# Tuning an antibody against a DUF3253 protein

The target was the DUF3253 domain-containing protein from Methylovirgula sp. 4M-Z18.

Target sequence: MDDILIAMCADVGAEKTIDPIAAAKAAGEARGGDELAWRSLLTEVRQTAVGLARQGKLVIYRKGKPADPDDFRGVYRIGLPRSE

Starting antibody Fv, with its heavy (HC) and light (LC) chains each numbered sequentially: VH: DVQLQESGPSLVKPSQTLSLTCSVTGDSITNSPWSWIRKFPGNRLEYMGYVIGKGVAVYNPSLKSRISITRDTSKNQYYLDLNSVTTEDTATYYCANIAKGYWGQGTLVTVSA VL: DIVLTQSPATLSVTPGNSVSLSCRASQSVSSYLHWYQQKSHESPRLLIKATSQRMSGIPSRFSGSGSGTDFTLSINSVETEDFGMYFCQQLYSFPFTFGGGTKLEIK

Co-folded model of the target and the binder:
Amino acid sequence: MDDILIAMCADVGAEKTIDPIAAAKAAGEARGGDELAWRSLLTEVRQTAVGLARQGKLVIYRKGKPADPDDFRGVYRIGLPRSE
Amino acid sequence: DVQLQESGPSLVKPSQTLSLTCSVTGDSITNSPWSWIRKFPGNRLEYMGYVIGKGVAVYNPSLKSRISITRDTSKNQYYLDLNSVTTEDTATYYCANIAKGYWGQGTLVTVSA
Amino acid sequence: DIVLTQSPATLSVTPGNSVSLSCRASQSVSSYLHWYQQKSHESPRLLIKATSQRMSGIPSRFSGSGSGTDFTLSINSVETEDFGMYFCQQLYSFPFTFGGGTKLEIK
Repeated sequence: MDDILIAMCADVGAEKTIDPIAAAKAAGEARGGDELAWRSLLTEVRQTAVGLARQGKLVIYRKGKPADPDDFRGVYRIGLPRSE
Repeated sequence: DVQLQESGPSLVKPSQTLSLTCSVTGDSITNSPWSWIRKFPGNRLEYMGYVIGKGVAVYNPSLKSRISITRDTSKNQYYLDLNSVTTEDTATYYCANIAKGYWGQGTLVTVSA
Repeated sequence: DIVLTQSPATLSVTPGNSVSLSCRASQSVSSYLHWYQQKSHESPRLLIKATSQRMSGIPSRFSGSGSGTDFTLSINSVETEDFGMYFCQQLYSFPFTFGGGTKLEIK
């Protein structure tokens, strides 16, 4: 899971973000799951994104702004850290 | 019917780049992950990496920065480049779609001076 | 990397008897485990995906079970065309590693 989130974020670049649903779909396909397998992966995507954000490798974004990985709710996106 | 066919040289010299092509017929390479896998002498299989989406690739860390997997959607082909090969890279190379269970026939690549 | 240990390394069986092949993971892979058959000079053939989902065209004598770290491929009443190599593969965590294989041979 870590590798695919990092790869997808790198592909869109630091000025863009990815949708957790798109990440879940890509992970499900890589694991040989059927068309609906991604729904069961959304919790793992969130947990992985939180873990990577705690390490400073990715950032959780809400409404275009970085969010606290330990305290956020609702719709979110995932991206690279901006400005070193 | 879906068919995968590996093509490329069967002999590569040490320090050169091993380059292979997978030609896919009967399915689009834009629809799912497409992989390169190799089998060493002695029956050990290694998952080398895959390409997804608009060409996003994920690589086995054991290959470090030696590996590149790319694609050409207009030709429905995807590619493996493995740089700086040694005799330890001698293996049968497969292109595959693991999610759908499709495998090419495999191509033996020997790395030898 | 997740290590998959297959046992036994070689399994000799008389046709008509039933066998079980073991695959053990170094950590949980949930249900993301595939089973392959590979005969000499052939490509791997996907038999079972996601622990227990038999692929289309695979005989019903093949079945898979297990979860987490311990997985089993069962072949009920082995036939002569079943002899060859069997590999497991985990698809939980990249790289999607393979087991070392079990050779199924005629006794």

All structures and binding outcomes here were predicted by computation, and none has been measured.

## The light chain around target Ala30 and Arg31

Round 1 combined LC L91Y, F94L and F96L, which were predicted to diminish binding relative to the starting design. Originally, LC Leu91 lay against target Arg31 and hydrogen-bonded to it through its own backbone, LC Phe96 covered target Ala30, and LC Phe94 grazed target Asp3. The variant could not be placed reliably on the target, leaving the cause unclear. The starting design remained the parent, the best design so far.

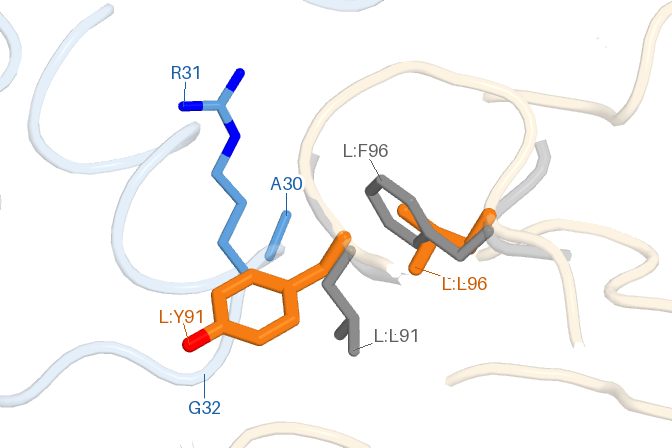
LC L91Y and F96L laid onto the parent's pose near target Ala30, Arg31 and Gly32, with old side chains gray, new ones orange and target residues blue. These views use one predicted model apiece and draw its polar contacts as dashes; a bond that most other predictions lack is treated as absent in the text.

When round 2 introduced LC F96V alone, predicted binding weakened. No dependable pose emerged, but the parent offered a clue: target Ala30 presents only a methyl group, and valine may have been too short to reach it as the phenylalanine ring had. LC Phe96 stayed.

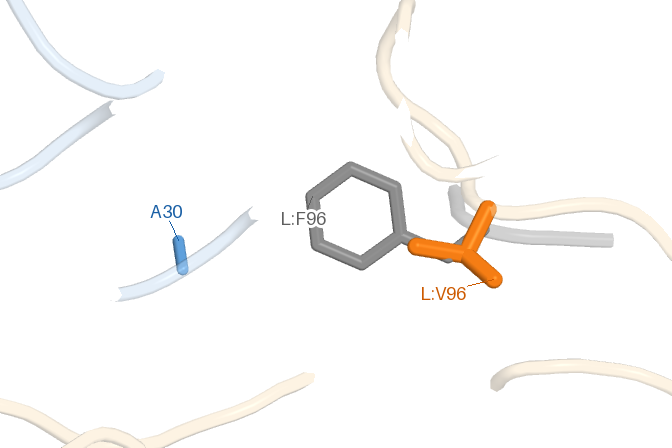
LC F96V beside target Ala30.

Applied to the parent in round 3, LC Y32W favored binding in the model. The tyrosine in CDR-L1 had rested on target Arg31, and tryptophan kept that contact while extending to target Gly33. Glycine leaves the backbone exposed, so the broader ring probably found more of this target loop to lie against. The mutation was carried forward.

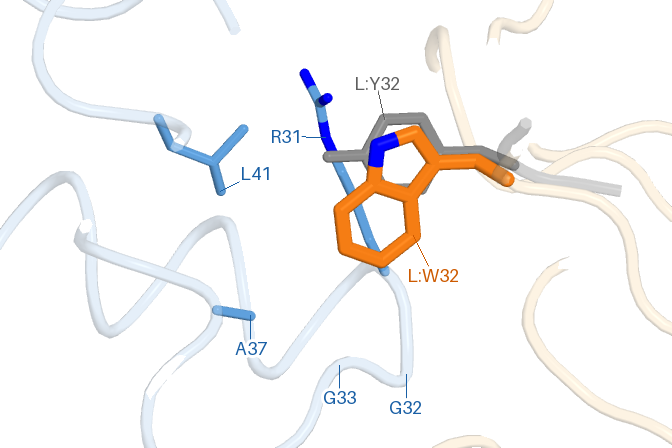
LC Y32W with target Arg31, Gly32, Gly33, Ala37 and Leu41.

## Near the target's acidic side chains

In round 4, predicted engagement of the target by the HC S32Y variant persisted essentially unchanged. Serine at this CDR-H1 position only brushed target Glu29, and the much larger tyrosine did no more. The parent kept its serine.

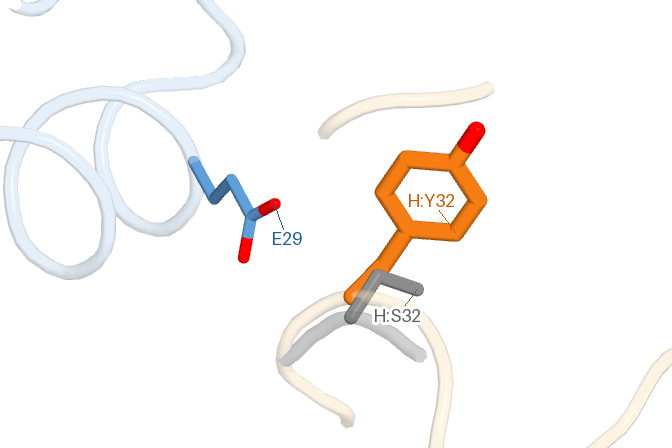
HC S32Y beside target Glu29.

Round 5's LC Y92G variant was expected to bind more strongly, and it became the parent. The CDR-L3 tyrosine had made a backbone hydrogen bond to target Arg31, whereas glycine only skimmed target Arg31 and Glu44. Those contacts did not explain the gain. Removing a bulky ring may have let the loop settle more comfortably.

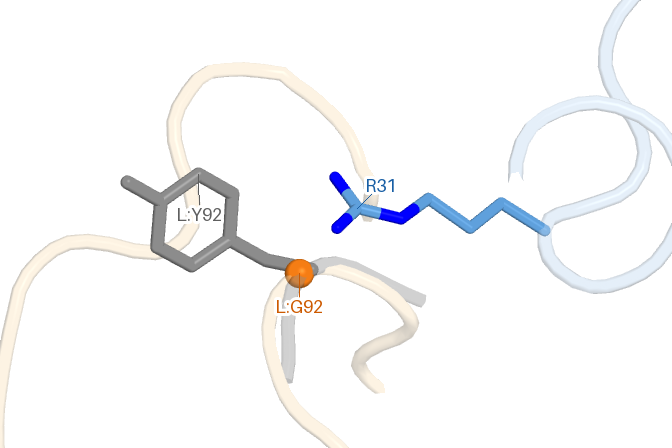
LC Y92G beside target Arg31.

For HC V56T in round 6, the computed call was that binding stayed flat. The CDR-H2 valine sat against Ala7, Met8 and Asp11 on a target helix. Threonine, similar in shape but bearing a hydroxyl, added a hydrogen bond to target Asp11 and let go of target Met8, while HC Ile52 lost target Ile4. Gains and losses may have cancelled, and valine stayed.

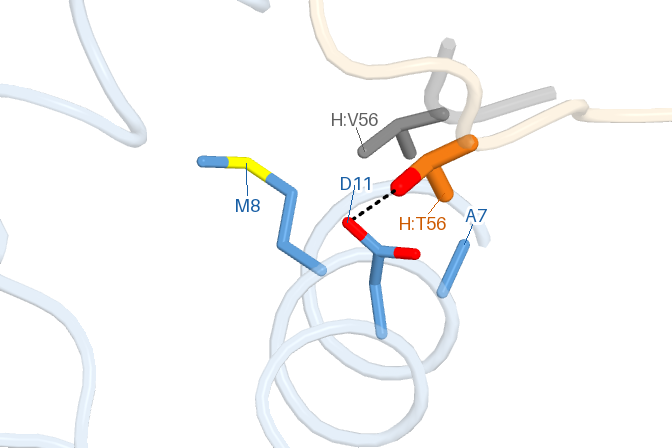
HC V56T with target Ala7, Met8 and Asp11.

Judged against the parent, LC G92Q in round 7 conferred no real change in predicted binding. Glutamine restored the backbone hydrogen bond to target Arg31 and also bonded to target Glu44, but LC Phe96 lost its contact with target Arg31. The position evidently tolerated a flexible polar side chain without profiting from it, so glycine was retained.

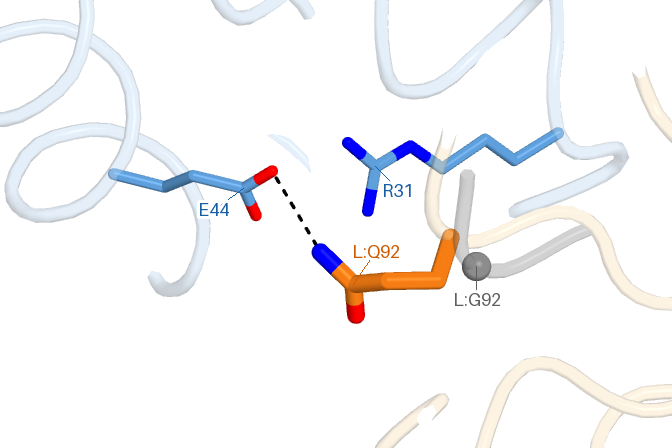
LC G92Q with target Arg31 and Glu44.

## Across the target's helices and loop

When HC I52L entered the parent in round 8, modelled binding improved. Isoleucine in CDR-H2 had touched target Ile4 and Ala26. Leucine held only the alanine, and HC Tyr50 also lost target Ile4, so the contacts offered no explanation. Moving the side chain's branch point away from the backbone perhaps eased the fit. Leucine was carried forward.

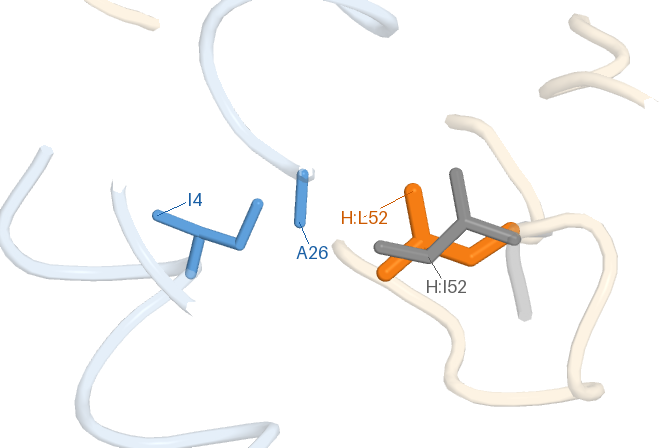
HC I52L with target Ile4 and Ala26.

Applied together in round 9, HC Y59M, HC A99N and LC F96R strongly disfavored predicted binding and were dropped. HC position 59 stayed marginal to target Asp3. In CDR-H3, HC Asn99 kept alanine's contact with target Gly32 and added hydrogen bonds to the backbone of target Glu29 and Ala30. LC Arg96 traded the ring's packing on target Ala30 and Arg31 for a hydrogen bond to that alanine's backbone.

Other contacts shifted too. HC Leu52 moved from target Ala26 to Glu29 and Ala30, and the HC Gly53 backbone bonded to target Glu29. HC Val58 lost target Ile4, and LC Trp32 lost target Gly33. The new bonds probably could not repay the lost packing and the cost of burying polar groups, though no single mutation could be blamed.

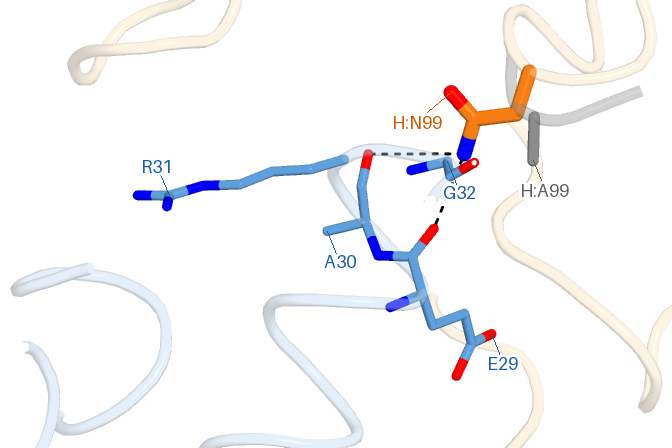
HC A99N with target Glu29, Ala30, Arg31 and Gly32.

With HC A99L, LC H34K and LC G92E in round 10, predicted engagement waned sharply, and the parent stood. In that parent, HC Ala99 met target Gly32, LC His34 grazed target Arg31, and the LC Gly92 backbone now hydrogen-bonded to the same arginine. The variant gave no trustworthy pose. Crowding by leucine or a lysine too near the arginine's positive charge were possible causes, but neither was tested alone.

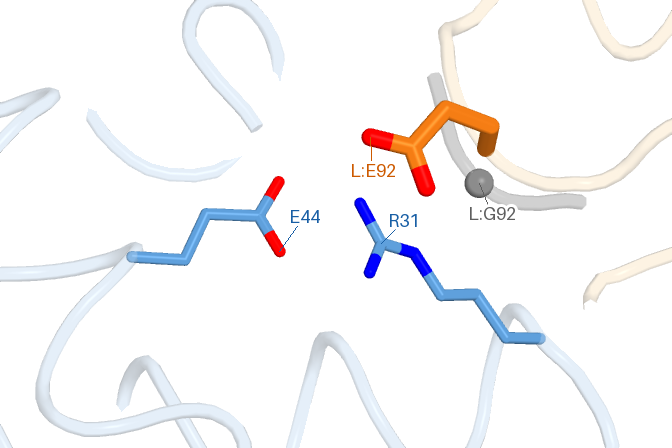
LC G92E with target Arg31 and Glu44.

## Target Asp3 to Asp11 and the neighboring contacts

The LC F94G variant of round 11 was expected to bind about as strongly as the parent and was not adopted. Phenylalanine had leaned on target Asp3, which glycine hardly reached. An aromatic ring is an indifferent partner for a carboxylate, which may be why removing it cost so little.

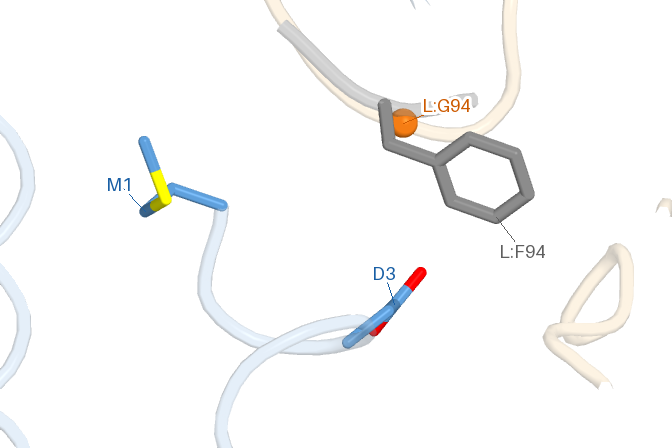
LC F94G with target Met1 and Asp3.

For round 12's HC L52I, V56R and V58F, the computed call was that binding fell steeply. HC Ile52 made no lasting contact where leucine had met target Ala26. HC Arg56 formed a salt bridge with target Asp11 and kept target Ala7, but lost target Met8. HC Phe58 added target Ala7 to valine's contacts with target Asp3 and Ile4. The larger side chains may together have propped CDR-H2 away from the surface. All were discarded.

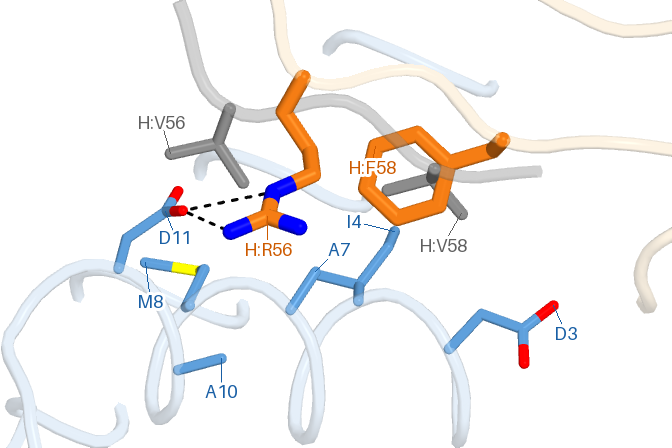
HC V56R and V58F with target Asp3, Ile4, Ala7, Met8 and Asp11.

Against the same parent, round 13's HC V58I, LC W32N and LC G92Y conferred greatly diminished predicted binding and were set aside. HC Val58 had covered target Asp3 and Ile4, while LC Trp32 had by now spread across target Arg31, Gly33, Ala37 and Leu41. Without a reliable pose for the variant, the cause was uncertain. Still, it removed both that tryptophan and the LC Gly92 beside target Arg31, each of which had helped on its own.

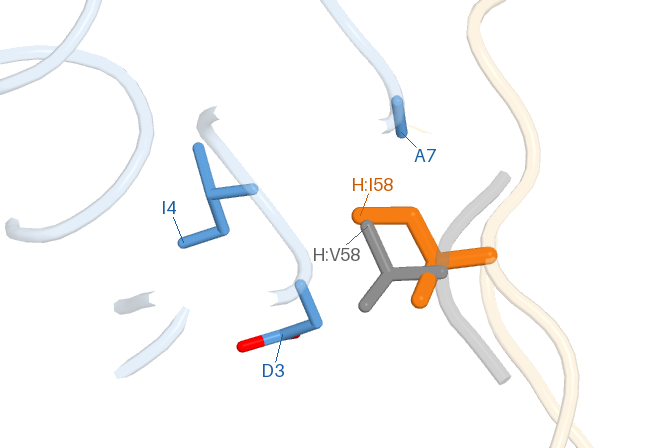
HC V58I with target Asp3, Ile4 and Ala7.

When round 14 introduced HC T30S, HC V56T and LC F94G, predicted binding improved, and all three passed into the parent. HC position 30 had no stable target contact before or after. HC Thr56 hydrogen-bonded to target Asp11, this time preserving valine's packing on target Ala7, Met8 and Asp11. LC Gly94 largely released target Asp3, and LC Phe96 lost target Arg31.

HC V56T had been neutral in an earlier parent, LC F94G had been neutral in round 11, and HC T30S was never tried alone. The gain could therefore be credited only to the combination.

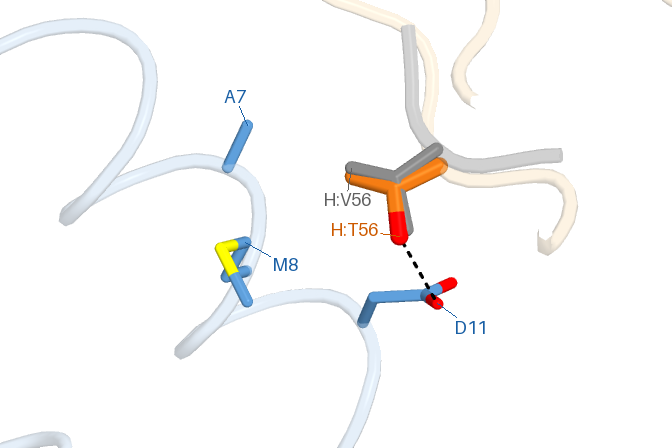
HC V56T with target Ala7, Met8 and Asp11.

Applied to this parent in round 15, HC A57V was binding-neutral in the model. Alanine and valine both made only glancing contact with target Ala7, suggesting that the extra bulk had little to press against. Alanine stayed.

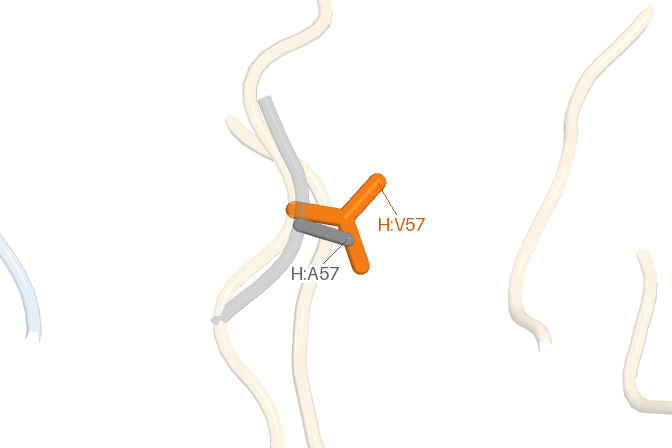
HC A57V, with no target residue close enough to be drawn.

In round 16, with HC T56V, LC G92Y and LC G94F, modelled engagement fell off markedly. HC Val56 kept the packing but lost the hydrogen bond to target Asp11, and LC Tyr92 kept the backbone bond to target Arg31. LC Phe94 regained target Asp3 and LC Phe96 regained target Arg31, while HC Leu52 lost target Ile4 and LC Trp32 lost target Leu41. The restored rings may have shifted the fit, but their effects could not be separated from the missing hydroxyl. None of these reversions was kept.

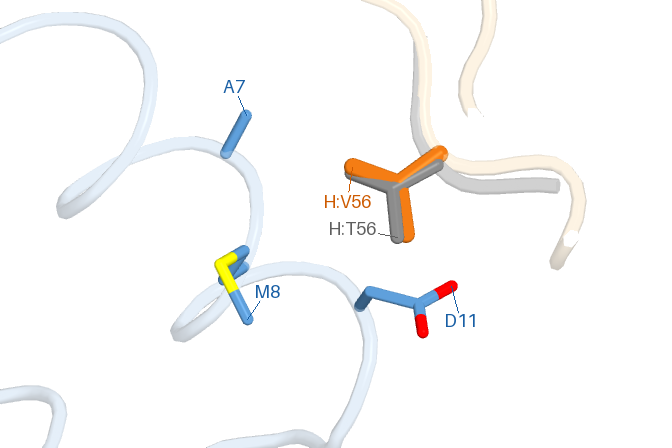
HC T56V with target Ala7, Met8 and Asp11.

Round 17's HC T56K variant was expected to bind far less strongly. Lysine touched target Ala7 and Asp11 but formed no salt bridge, and it gave up threonine's hydrogen bond and its contact with target Met8. HC Leu52 also lost target Ala26. As with arginine in round 12, a long side chain seemed to fit this helix poorly despite its complementary charge. Threonine stayed.

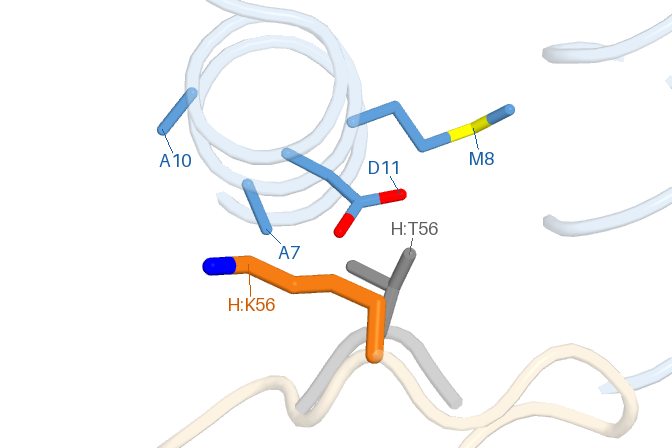
HC T56K with target Ala7, Met8, Ala10 and Asp11.

## The whole interface

The best design came from round 14 and carried HC T30S, I52L and V56T with LC Y32W, Y92G and F94G. It was predicted to bind far better than the start, with moderate confidence in the modelled interface.

Final sequences: VH: DVQLQESGPSLVKPSQTLSLTCSVTGDSISNSPWSWIRKFPGNRLEYMGYVLGKGTAVYNPSLKSRISITRDTSKNQYYLDLNSVTTEDTATYYCANIAKGYWGQGTLVTVSA VL: DIVLTQSPATLSVTPGNSVSLSCRASQSVSSWLHWYQQKSHESPRLLIKATSQRMSGIPSRFSGSGSGTDFTLSINSVETEDFGMYFCQQLGSGPFTFGGGTKLEIK

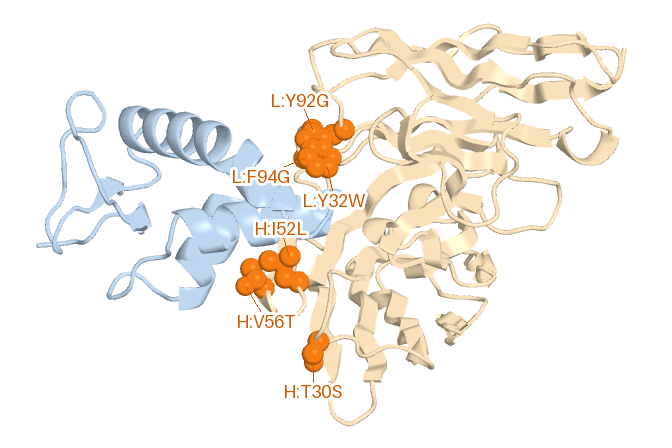
The final complex, with the target pale blue, the binder pale orange and side chains that differ from the start as orange spheres.

Around target Ala30 to Gly33, the predictions favored broad, mostly nonpolar packing: LC Trp32 over target Arg31, Gly33 and Leu41, LC Leu91 against target Arg31, and LC Phe96, HC Tyr50 and HC Pro33 around target Ala30. The backbones of LC Leu91 and Gly92 hydrogen-bonded to target Arg31, and the framework residue LC Lys49 bonded to the backbone of target Gly32. HC Pro33, HC Tyr50 and LC Lys49 were never varied. Glycine or glutamine suited LC position 92, and LC position 94 needed no ring.

Along the helices, the predictions favored modestly sized side chains: HC Leu52 on target Ile4 and Ala26, HC Val58 on target Asp3 and Ile4, and a compact residue at HC position 56, where threonine could both pack and bond to target Asp11. They argued against long, positively charged residues at HC position 56, tyrosine at LC position 92, and giving up the rings at LC positions 32 and 96. New hydrogen bonds or salt bridges did not by themselves make a better predicted binder.